# Side-chain replacements in an antibody Fv against a cupin

The target is a cupin from Phycicoccus sp. Soil803.

Target sequence: MHRDLEVGEPVALTPLPVSTVQQGSPEAGSRKLAALGVAEVGLWEMTPGAATDVEVDEVFVVLRGDATVAFDDGESIELGPGSVVRLRAGDRTVWTVRETLRKIYIS

Starting Fv, numbered sequentially along each chain: VH: QVQLVQSGAEVAKPGTSVKLSCKASGYDSVTYFAQWVKQRPGQGLEWIGTIYEVFDTTGYAQKFQGKATLTADKSSKTVYMHLSSLASEDSAVYYCARNIITDRTKMEYWGQGTSVTVSS VL: DIVMTQSHLSMSTSLGDPVSITCKASQDVSTRLAWYQQKPGQSPRRLIYSASKRYIGVPDRFTGSGAGTDFTFTISSVQAEDLAVYYCQQHTGRLGTFGGGTKLEIK

The two are predicted to dock like this:
Amino acid sequence: MHRDLEVGEPVALTPLPVSTVQQGSPEAGSRKLAALGVAEVGLWEMTPGAATDVEVDEVFVVLRGDATVAFDDGESIELGPGSVVRLRAGDRTVWTVRETLRKIYIS
Amino acid sequence: QVQLVQSGAEVAKPGTSVKLSCKASGYDSVTYFAQWVKQRPGQGLEWIGTIYEVFDTTGYAQKFQGKATLTADKSSKTVYMHLSSLASEDSAVYYCARNIITDRTKMEYWGQGTSVTVSS
Amino acid sequence: DIVMTQSHLSMSTSLGDPVSITCKASQDVSTRLAWYQQKPGQSPRRLIYSASKRYIGVPDRFTGSGAGTDFTFTISSVQAEDLAVYYCQQHTGRLGTFGGGTKLEIK
Repeated sequence: MHRDLEVGEPVALTPLPVSTVQQGSPEAGSRKLAALGVAEVGLWEMTPGAATDVEVDEVFVVLRGDATVAFDDGESIELGPGSVVRLRAGDRTVWTVRETLRKIYIS
Repeated sequence: QVQLVQSGAEVAKPGTSVKLSCKASGYDSVTYFAQWVKQRPGQGLEWIGTIYEVFDTTGYAQKFQGKATLTADKSSKTVYMHLSSLASEDSAVYYCARNIITDRTKMEYWGQGTSVTVSS
Repeated sequence: DIVMTQSHLSMSTSLGDPVSITCKASQDVSTRLAWYQQKPGQSPRRLIYSASKRYIGVPDRFTGSGAGTDFTFTISSVQAEDLAVYYCQQHTGRLGTFGGGTKLEIK
């Protein structure tokens, strides 16, 4: 395991399940970078479009992109480089991506 | 250009029910949620409930549980509110408001209001 | 239920003067608070969301501040068209509650 975790390499992307897609044809994918105890540190990427998800316990940091994540309680968060967000298991979300979003996650 | 059009005025007898509608047009975007708000003549705004169309979930004010039911038809971009067991205190203007997240902006739009009059 | 209290039913001010309208929540609502304007004979208009953020098209003279239980809505220089009733609304846990409203009058 290298000390310098490589974040510049591409993340393999696949179309999001049709049942989750609300707008466009977004693709997403992830790549594990390291283990930290029982937590995983990785990269996640989503291309422009809108899709729903059900979350797990996670903290993430946005590296690139422009998006909105909205929750089923009326809260929404505007995402850009440097955004740090905590997600809780069971959160229902809709991700609306305007410029391809890339985030480091710890889950 | 986004427009919200609510159904026309209702006159109803006590003990009956009505179903109000709120149709959106002029956008190709994700409707995040819609809320319904009551306003009696000369009174303030009273929140009834919110429907999160994308999640198929609802929340209601305690006062309106059992009184109001919110539903949506995504294909027609229409939200409905059913009011049951009408009484004189249900006479009011009812507003629909929709929160829309686009690929460009986040906007909230309000309908023109629907008057409900309950008379014996 | 969370009770939202606007202590002043009405306020009178002069054109060009600042005015501040307050709203107090019975419980901590974090920043899940919005401010609305309703002009005579019109539908309400949401001006502020997340306690301090303006919707597109809302003039800079309208500002919001606060978190937790104490919130303030300020008009920095009152214009003739600002004659309206102003409401706060919280939206915690898919629940909404309006304050009683504060009518702004221009003398």

None of these antibodies has been made or assayed, and every structure and binding effect is a computed prediction.

## VH V30S + VH V54E

When V30S + V54E is introduced into VH, the predicted complex is much weaker than the starting one. V54, in CDR-H2, packs against target Q22, while V30, in CDR-H1, grazes target Q22, Q23 and A50. The candidate has no reliable pose, so its contacts are unknown. Both replacements trade a nonpolar side chain for a polar one, which may suit this patch poorly. The starting design remains the current lead.

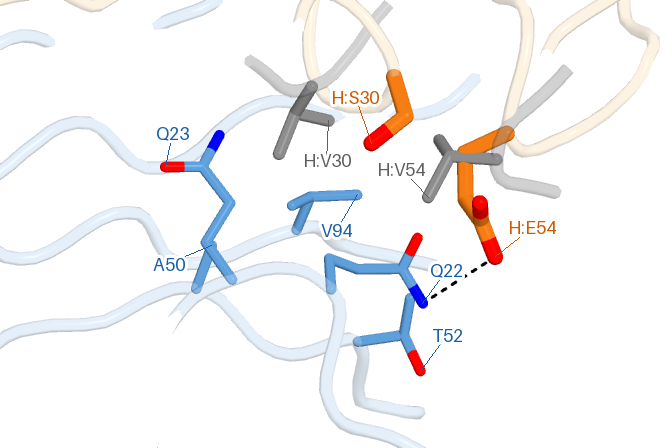
VH V54E and V30S near target Q22, Q23 and A50, with old side chains in gray, new ones in orange and target residues in blue. In every panel, a dashed line is a polar contact in that particular model; some don't hold up in repeat predictions, and the text doesn't count them.

## VH T57D + VH D103L

As a result of VH T57D + D103L, predicted affinity is lost. In the current lead, T57 of CDR-H2 lightly touches target D72 and R92, and D103 of CDR-H3 brushes target R98. The candidate cannot be placed with confidence and is dropped. Aspartate at 57 might repel D72, and leucine at 103 removes a negative charge near R98, but such faint contacts make either explanation tentative.

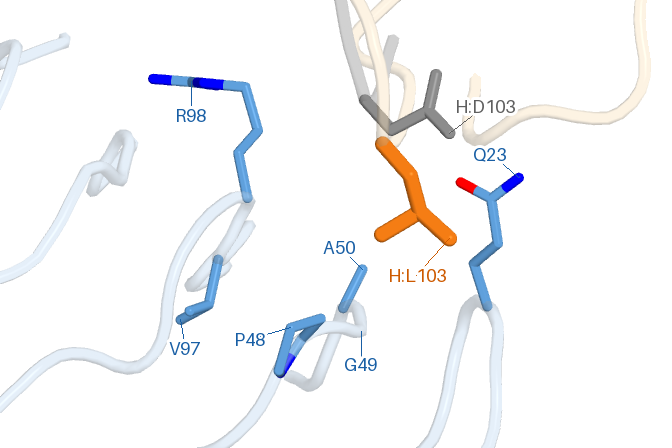
VH D103L near target A50, V97 and R98.

## VH V30I + VL Y55D

VH V30I + VL Y55D appears to improve predicted binding. Where valine only grazes target Q22, Q23 and A50, the slightly longer isoleucine packs against them. VL position 55, in CDR-L2, makes no lasting contact with either side chain.

Elsewhere, VH V54 gains packing on target V94, while VH Y52 and K106 lose hydrogen bonds to target G74 and S76. VL R94 stops packing on target D73 and approaches the like-charged target R92. Better filling at VH 30 is a plausible source of the gain, although the replacements are not tested apart. This candidate becomes the current lead.

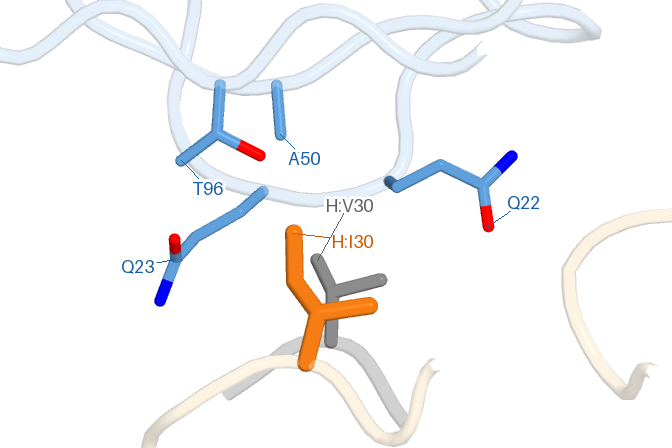
VH V30I beside target Q22, Q23 and A50.

## VH I101S + VL G93N

When VH I101S + VL G93N is introduced, the modelled complex is far weaker. I101, in CDR-H3, packs on the strand residue T68 of the target, whereas G93, in CDR-L3, only skims target D73. No dependable pose emerges. Serine may be too small and polar to cover the strand as isoleucine does, and the current lead stays.

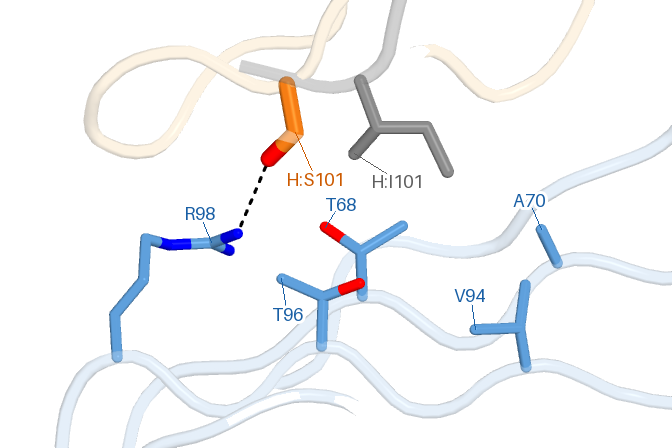
VH I101S with target T68, A70 and T96.

## VH V54A + VL G93D

As a result of VH V54A + VL G93D, much of the predicted affinity is lost. V54 packs against target Q22 and V94, which alanine may be too short to reach. Aspartate at VL 93 would also bring a negative charge near target D73. With no trustworthy pose, neither explanation is established, and the pair is discarded.

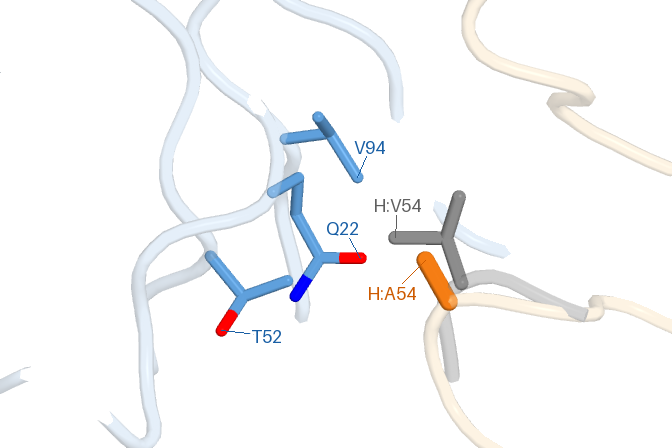
VH V54A with target Q22, T52 and V94.

## VH F33T + VH I101Y

VH F33T + I101Y appears to impair predicted binding severely. F33, in CDR-H1, lies at the edge of target G74, and I101 rests on target T68. The candidate's placement is uncertain. Threonine removes a ring at one site, while tyrosine may crowd the other. Since both serine and tyrosine at 101 accompany large losses, a medium-sized aliphatic side chain may fit best there. The current lead is unchanged.

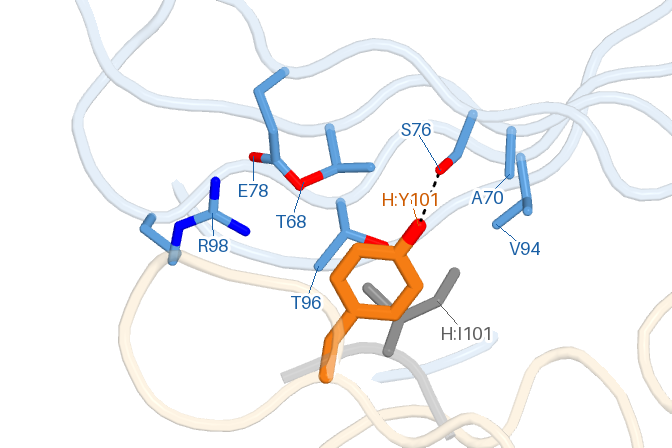
VH I101Y with target T68, A70, S76 and T96.

## VH Y32F + VH F33L

When VH Y32F + F33L is introduced, the predicted complex is much weaker. Y32, in CDR-H1, packs on target A70, F71 and G74 and hydrogen-bonds to the backbone of target F71, G74 and E75. Phenylalanine keeps the ring but lacks the hydroxyl that probably supports this bonding. Leucine also alters the light contact of F33 with G74, so the hydroxyl cannot take all the blame. The candidate finds no convincing pose and is set aside.

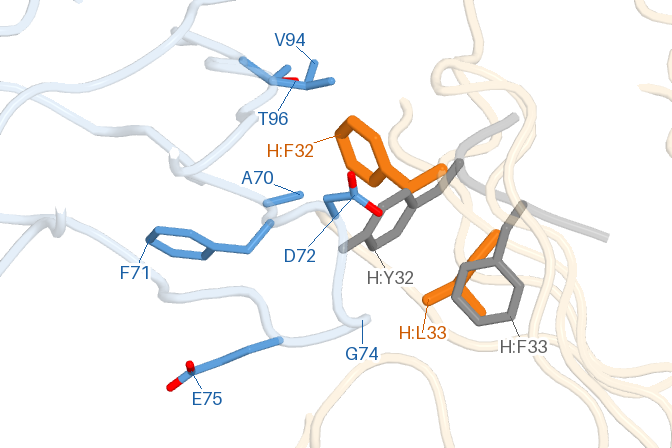
VH Y32F and F33L along target A70, F71, G74 and E75.

## VH Y32T + VH D103Q

As a result of VH Y32T + D103Q, computed affinity falls sharply. Threonine has a hydroxyl, but is probably too short to reproduce the packing and hydrogen bonds of Y32 along target A70 to E75. In the current lead, D103 makes a backbone hydrogen bond with target R98, which glutamine could in principle retain. No reliable pose is available to check this, and neither replacement is kept.

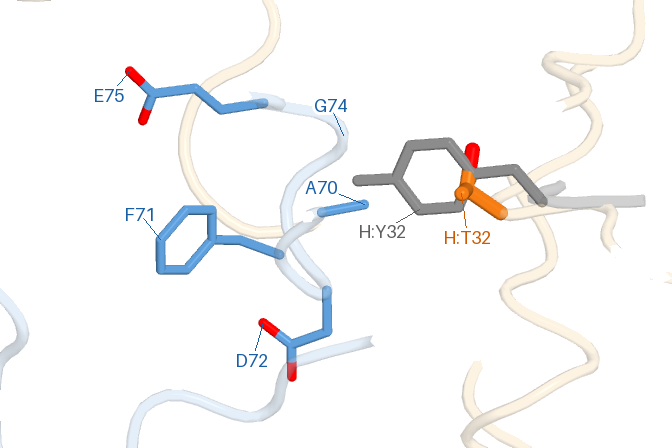
VH Y32T with target A70, F71, G74 and E75.

## VH S29A + VH T57V

VH S29A + T57V appears to have essentially no effect on predicted binding. Alanine at 29, in CDR-H1, gives up a faint contact with target Q23. Valine, similar in shape to threonine, still grazes target R92 and now also D72. VH K106 regains its hydrogen bond to target S76, and VL R94 its packing on target D73. The two lost hydroxyls seem dispensable here, but the current lead stays.

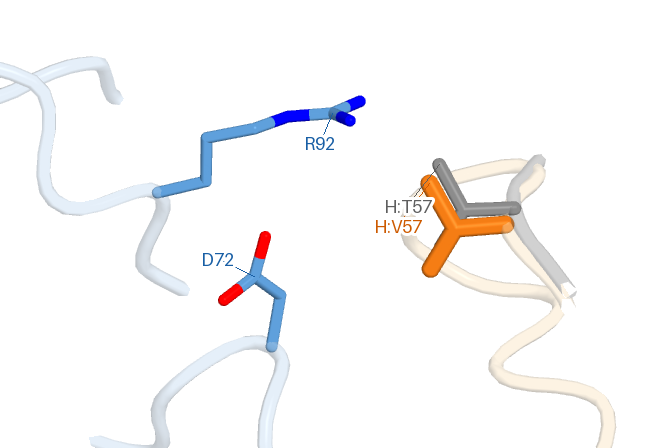
VH T57V near target D72 and R92.

## VH F55L + VH R104L

When VH F55L + R104L is introduced, the modelled complex is far weaker. F55, in CDR-H2, spreads across target F71, D72, R92, T93 and V94 and makes a backbone hydrogen bond with R92. R104, in CDR-H3, forms a salt bridge with target D66, although it also sits near the positive target R98. The candidate has no well-defined pose and is dropped. Losing either the broad ring or the salt bridge could be responsible.

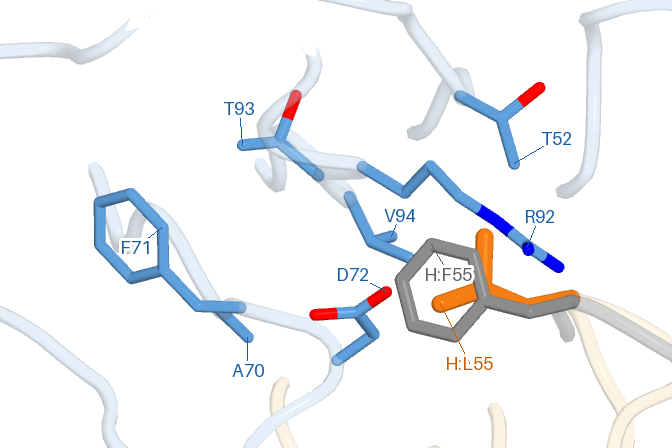
VH F55L with target F71, D72, R92, T93 and V94.

## VH S29K + VH Y32N

As a result of VH S29K + Y32N, predicted affinity drops steeply. S29 only brushes target Q23, so the extensively engaged Y32 is the likelier source of the loss. Asparagine can form hydrogen bonds, but has no ring to lay over target A70, F71 and G74. Its actual contacts are unresolved, and the current lead is retained.

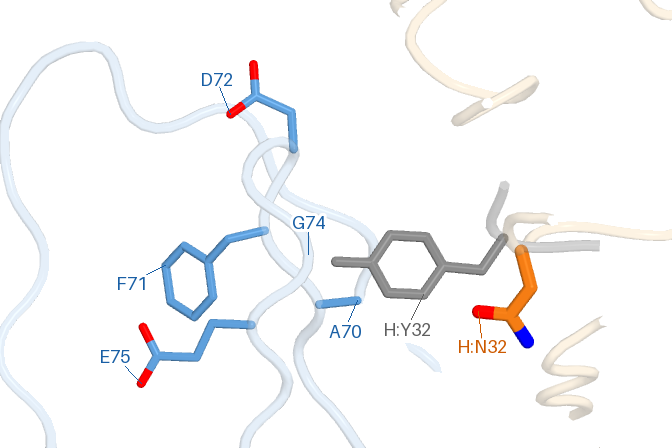
VH Y32N with target A70, F71, G74 and E75.

## VH F55H + VL R32N

VH F55H + VL R32N appears to impair predicted binding greatly. Histidine offers a smaller, more polar ring to the target patch around F71 and V94. Asparagine at VL 32, in CDR-L1, removes the charge behind salt bridges to target D73 and E75. Either change could account for the loss, and the candidate, lacking a credible pose, is not carried forward.

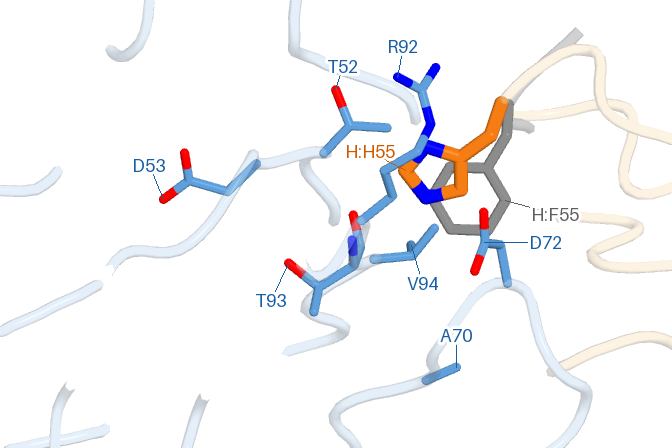
VH F55H with target D72, R92, T93 and V94.

## VH Y32D + VL R94Q

When VH Y32D + VL R94Q is introduced, the predicted complex is much weaker. Aspartate puts a negative charge where Y32 binds the backbone of an acidic stretch of the target. R94, in CDR-L3, packs on target D72, hydrogen-bonds to its backbone and forms a salt bridge with it that glutamine cannot make. The pose is indeterminate, but both changes plausibly worsen the charge match. The current lead stays.

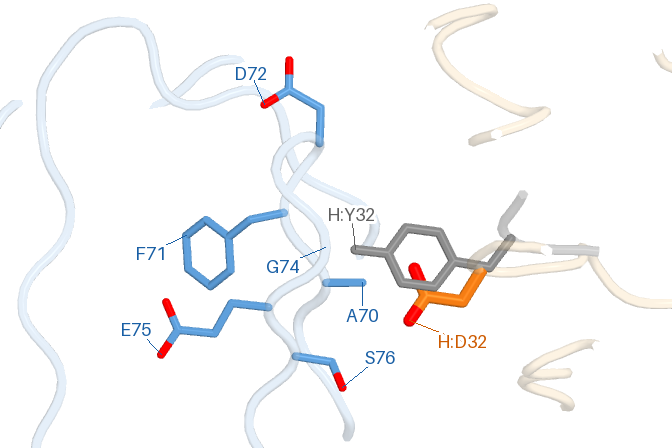
VH Y32D with target F71, D72, G74 and E75.

## VH K106P + VL G93N

As a result of VH K106P + VL G93N, predicted affinity is gained. Lysine at 106, in CDR-H3, merely grazes target G74 and S76, whereas proline packs on S76 and may also stiffen the loop. Asparagine at VL 93 makes no steady contact, giving up the slight touch on target D73.

VH Y52 recovers its hydrogen bond to the backbone of target G74, VH T57 packs on target R92, and VH R104 gains a backbone hydrogen bond with target T68. The candidate becomes the current lead. Because G93N is tolerated here, I101S is the likelier cause of the earlier loss with that pair.

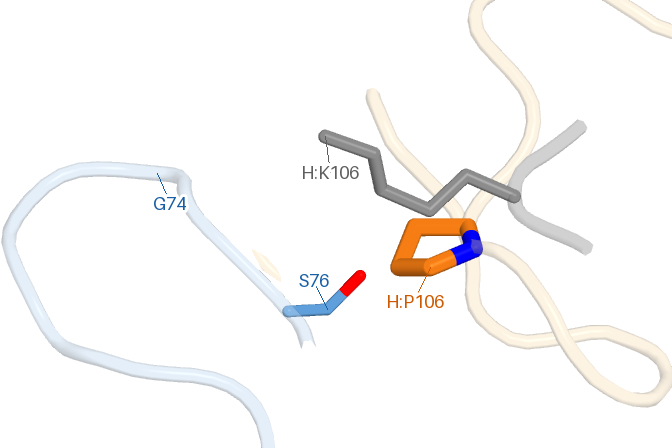
VH K106P beside target G74 and S76.

## VH F33P + VH F55Y

VH F33P + F55Y appears to impair predicted binding severely. F33 now packs on target G74, and F55 has added target T52 to its broad contact. Proline may distort CDR-H1 next to Y32, and the extra hydroxyl at 55 may lack room. No dependable pose separates these possibilities, and both replacements are discarded.

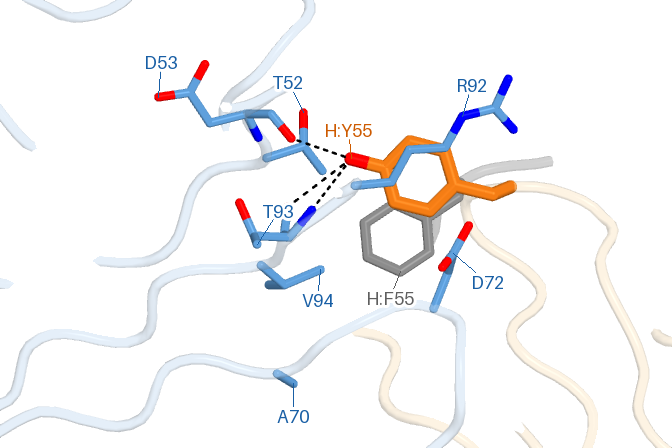
VH F55Y with target T52, D72, R92 and V94.

## VH S29Y + VL R32K

When VH S29Y + VL R32K is introduced, the predicted complex is tighter. Tyrosine, like serine, only grazes target Q23. Lysine keeps the salt bridges to target D73 and E75 but loses arginine's packing on E75, and VH R104 loses its backbone hydrogen bond with target T68. These contacts do not explain the gain, though they suggest that either positive side chain can serve at VL 32. This candidate becomes the current lead.

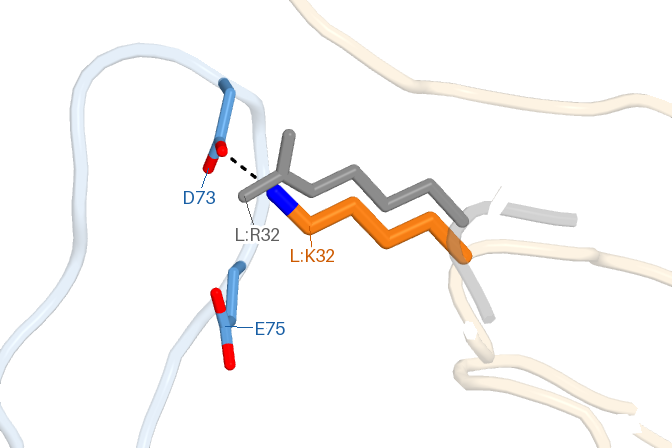
VL R32K with target D73 and E75.

## VH F33N + VL L95Q

As a result of VH F33N + VL L95Q, a large share of predicted affinity is lost. Asparagine removes the ring that packs on target G74. L95, in CDR-L3, has no steady target contact, so any effect there may be indirect, perhaps through loop shape. The candidate cannot be positioned reliably and is dropped.

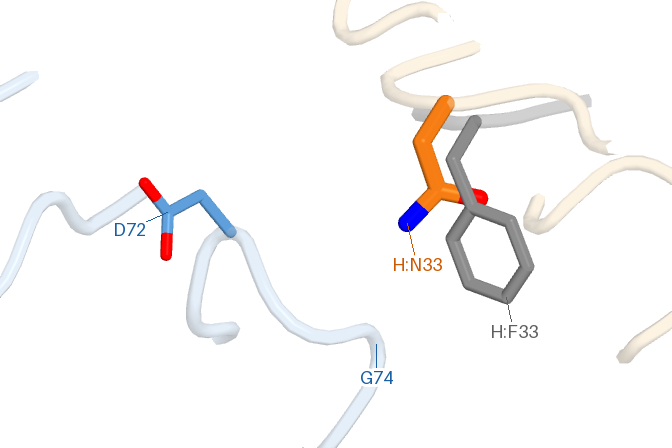
VH F33N near target D72 and G74.

## VH F33N + VL R94Q

VH F33N + VL R94Q appears to impair predicted binding, though less than the preceding pair. N33 no longer packs on target G74 and only brushes target D72. Q94 packs on and hydrogen-bonds to target R92, relieving a like-charge approach but giving up the salt bridge to D72.

VH Y32 shifts toward target D72, packing and hydrogen-bonding there while losing its packing on G74 and its bond to the E75 backbone. VH Y52 loses its packing on target D73. The new contacts seem not to repay the old ones, and the current lead stays.

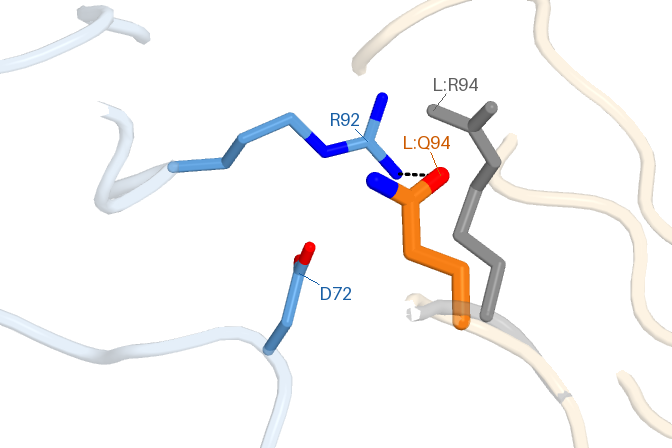
VL R94Q with target D72 and R92, the old binder laid onto the new pose.

## The final design

The best design carries VH S29Y + V30I + K106P and VL R32K + Y55D + G93N. It is predicted to bind far better than the starting Fv, with moderate confidence in the modelled interface.

Final sequence: VH: QVQLVQSGAEVAKPGTSVKLSCKASGYDYITYFAQWVKQRPGQGLEWIGTIYEVFDTTGYAQKFQGKATLTADKSSKTVYMHLSSLASEDSAVYYCARNIITDRTPMEYWGQGTSVTVSS VL: DIVMTQSHLSMSTSLGDPVSITCKASQDVSTKLAWYQQKPGQSPRRLIYSASKRDIGVPDRFTGSGAGTDFTFTISSVQAEDLAVYYCQQHTNRLGTFGGGTKLEIK

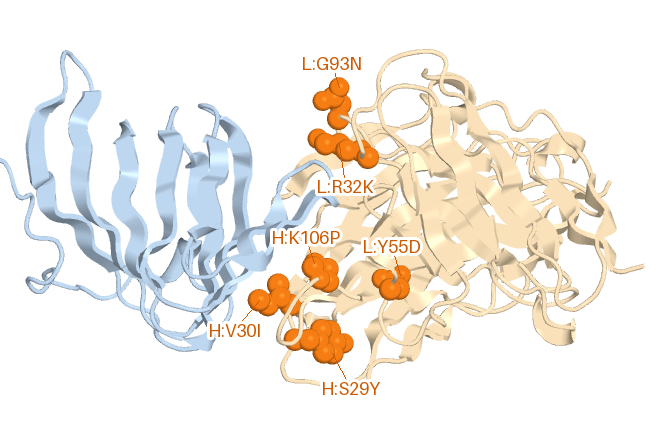
The whole final complex, with the target in pale blue, the Fv in pale orange and side chains that differ from the start as orange spheres.

## What this target wants from a binder

The predictions favor an aromatic core over the target's A70 to E75 stretch and the neighboring R92 to V94 strand. Tyrosine at VH 32 combines packing with hydrogen bonds to the target backbone, and VH Y52 does likewise around target D72 to G74. Phenylalanine is favored at VH 33, over target G74, and at VH 55, across both segments. Every candidate that alters VH 32, 33 or 55 fares worse, although each also carries a second replacement.

Around this core, the predictions favor compact nonpolar side chains: VH I30 and V54 at target Q22, VH I101 near target T68 and T96, and VH P106 on target S76. They also favor positive charges at VL 32 and 94, facing target D72, D73 and E75. VH 29 seems more permissive.

On this evidence, the changes to avoid are disturbing the aromatic core, shrinking the aliphatic contacts or making them polar, enlarging VH 101, and removing positive charge or adding negative charge opposite the target's acidic turn.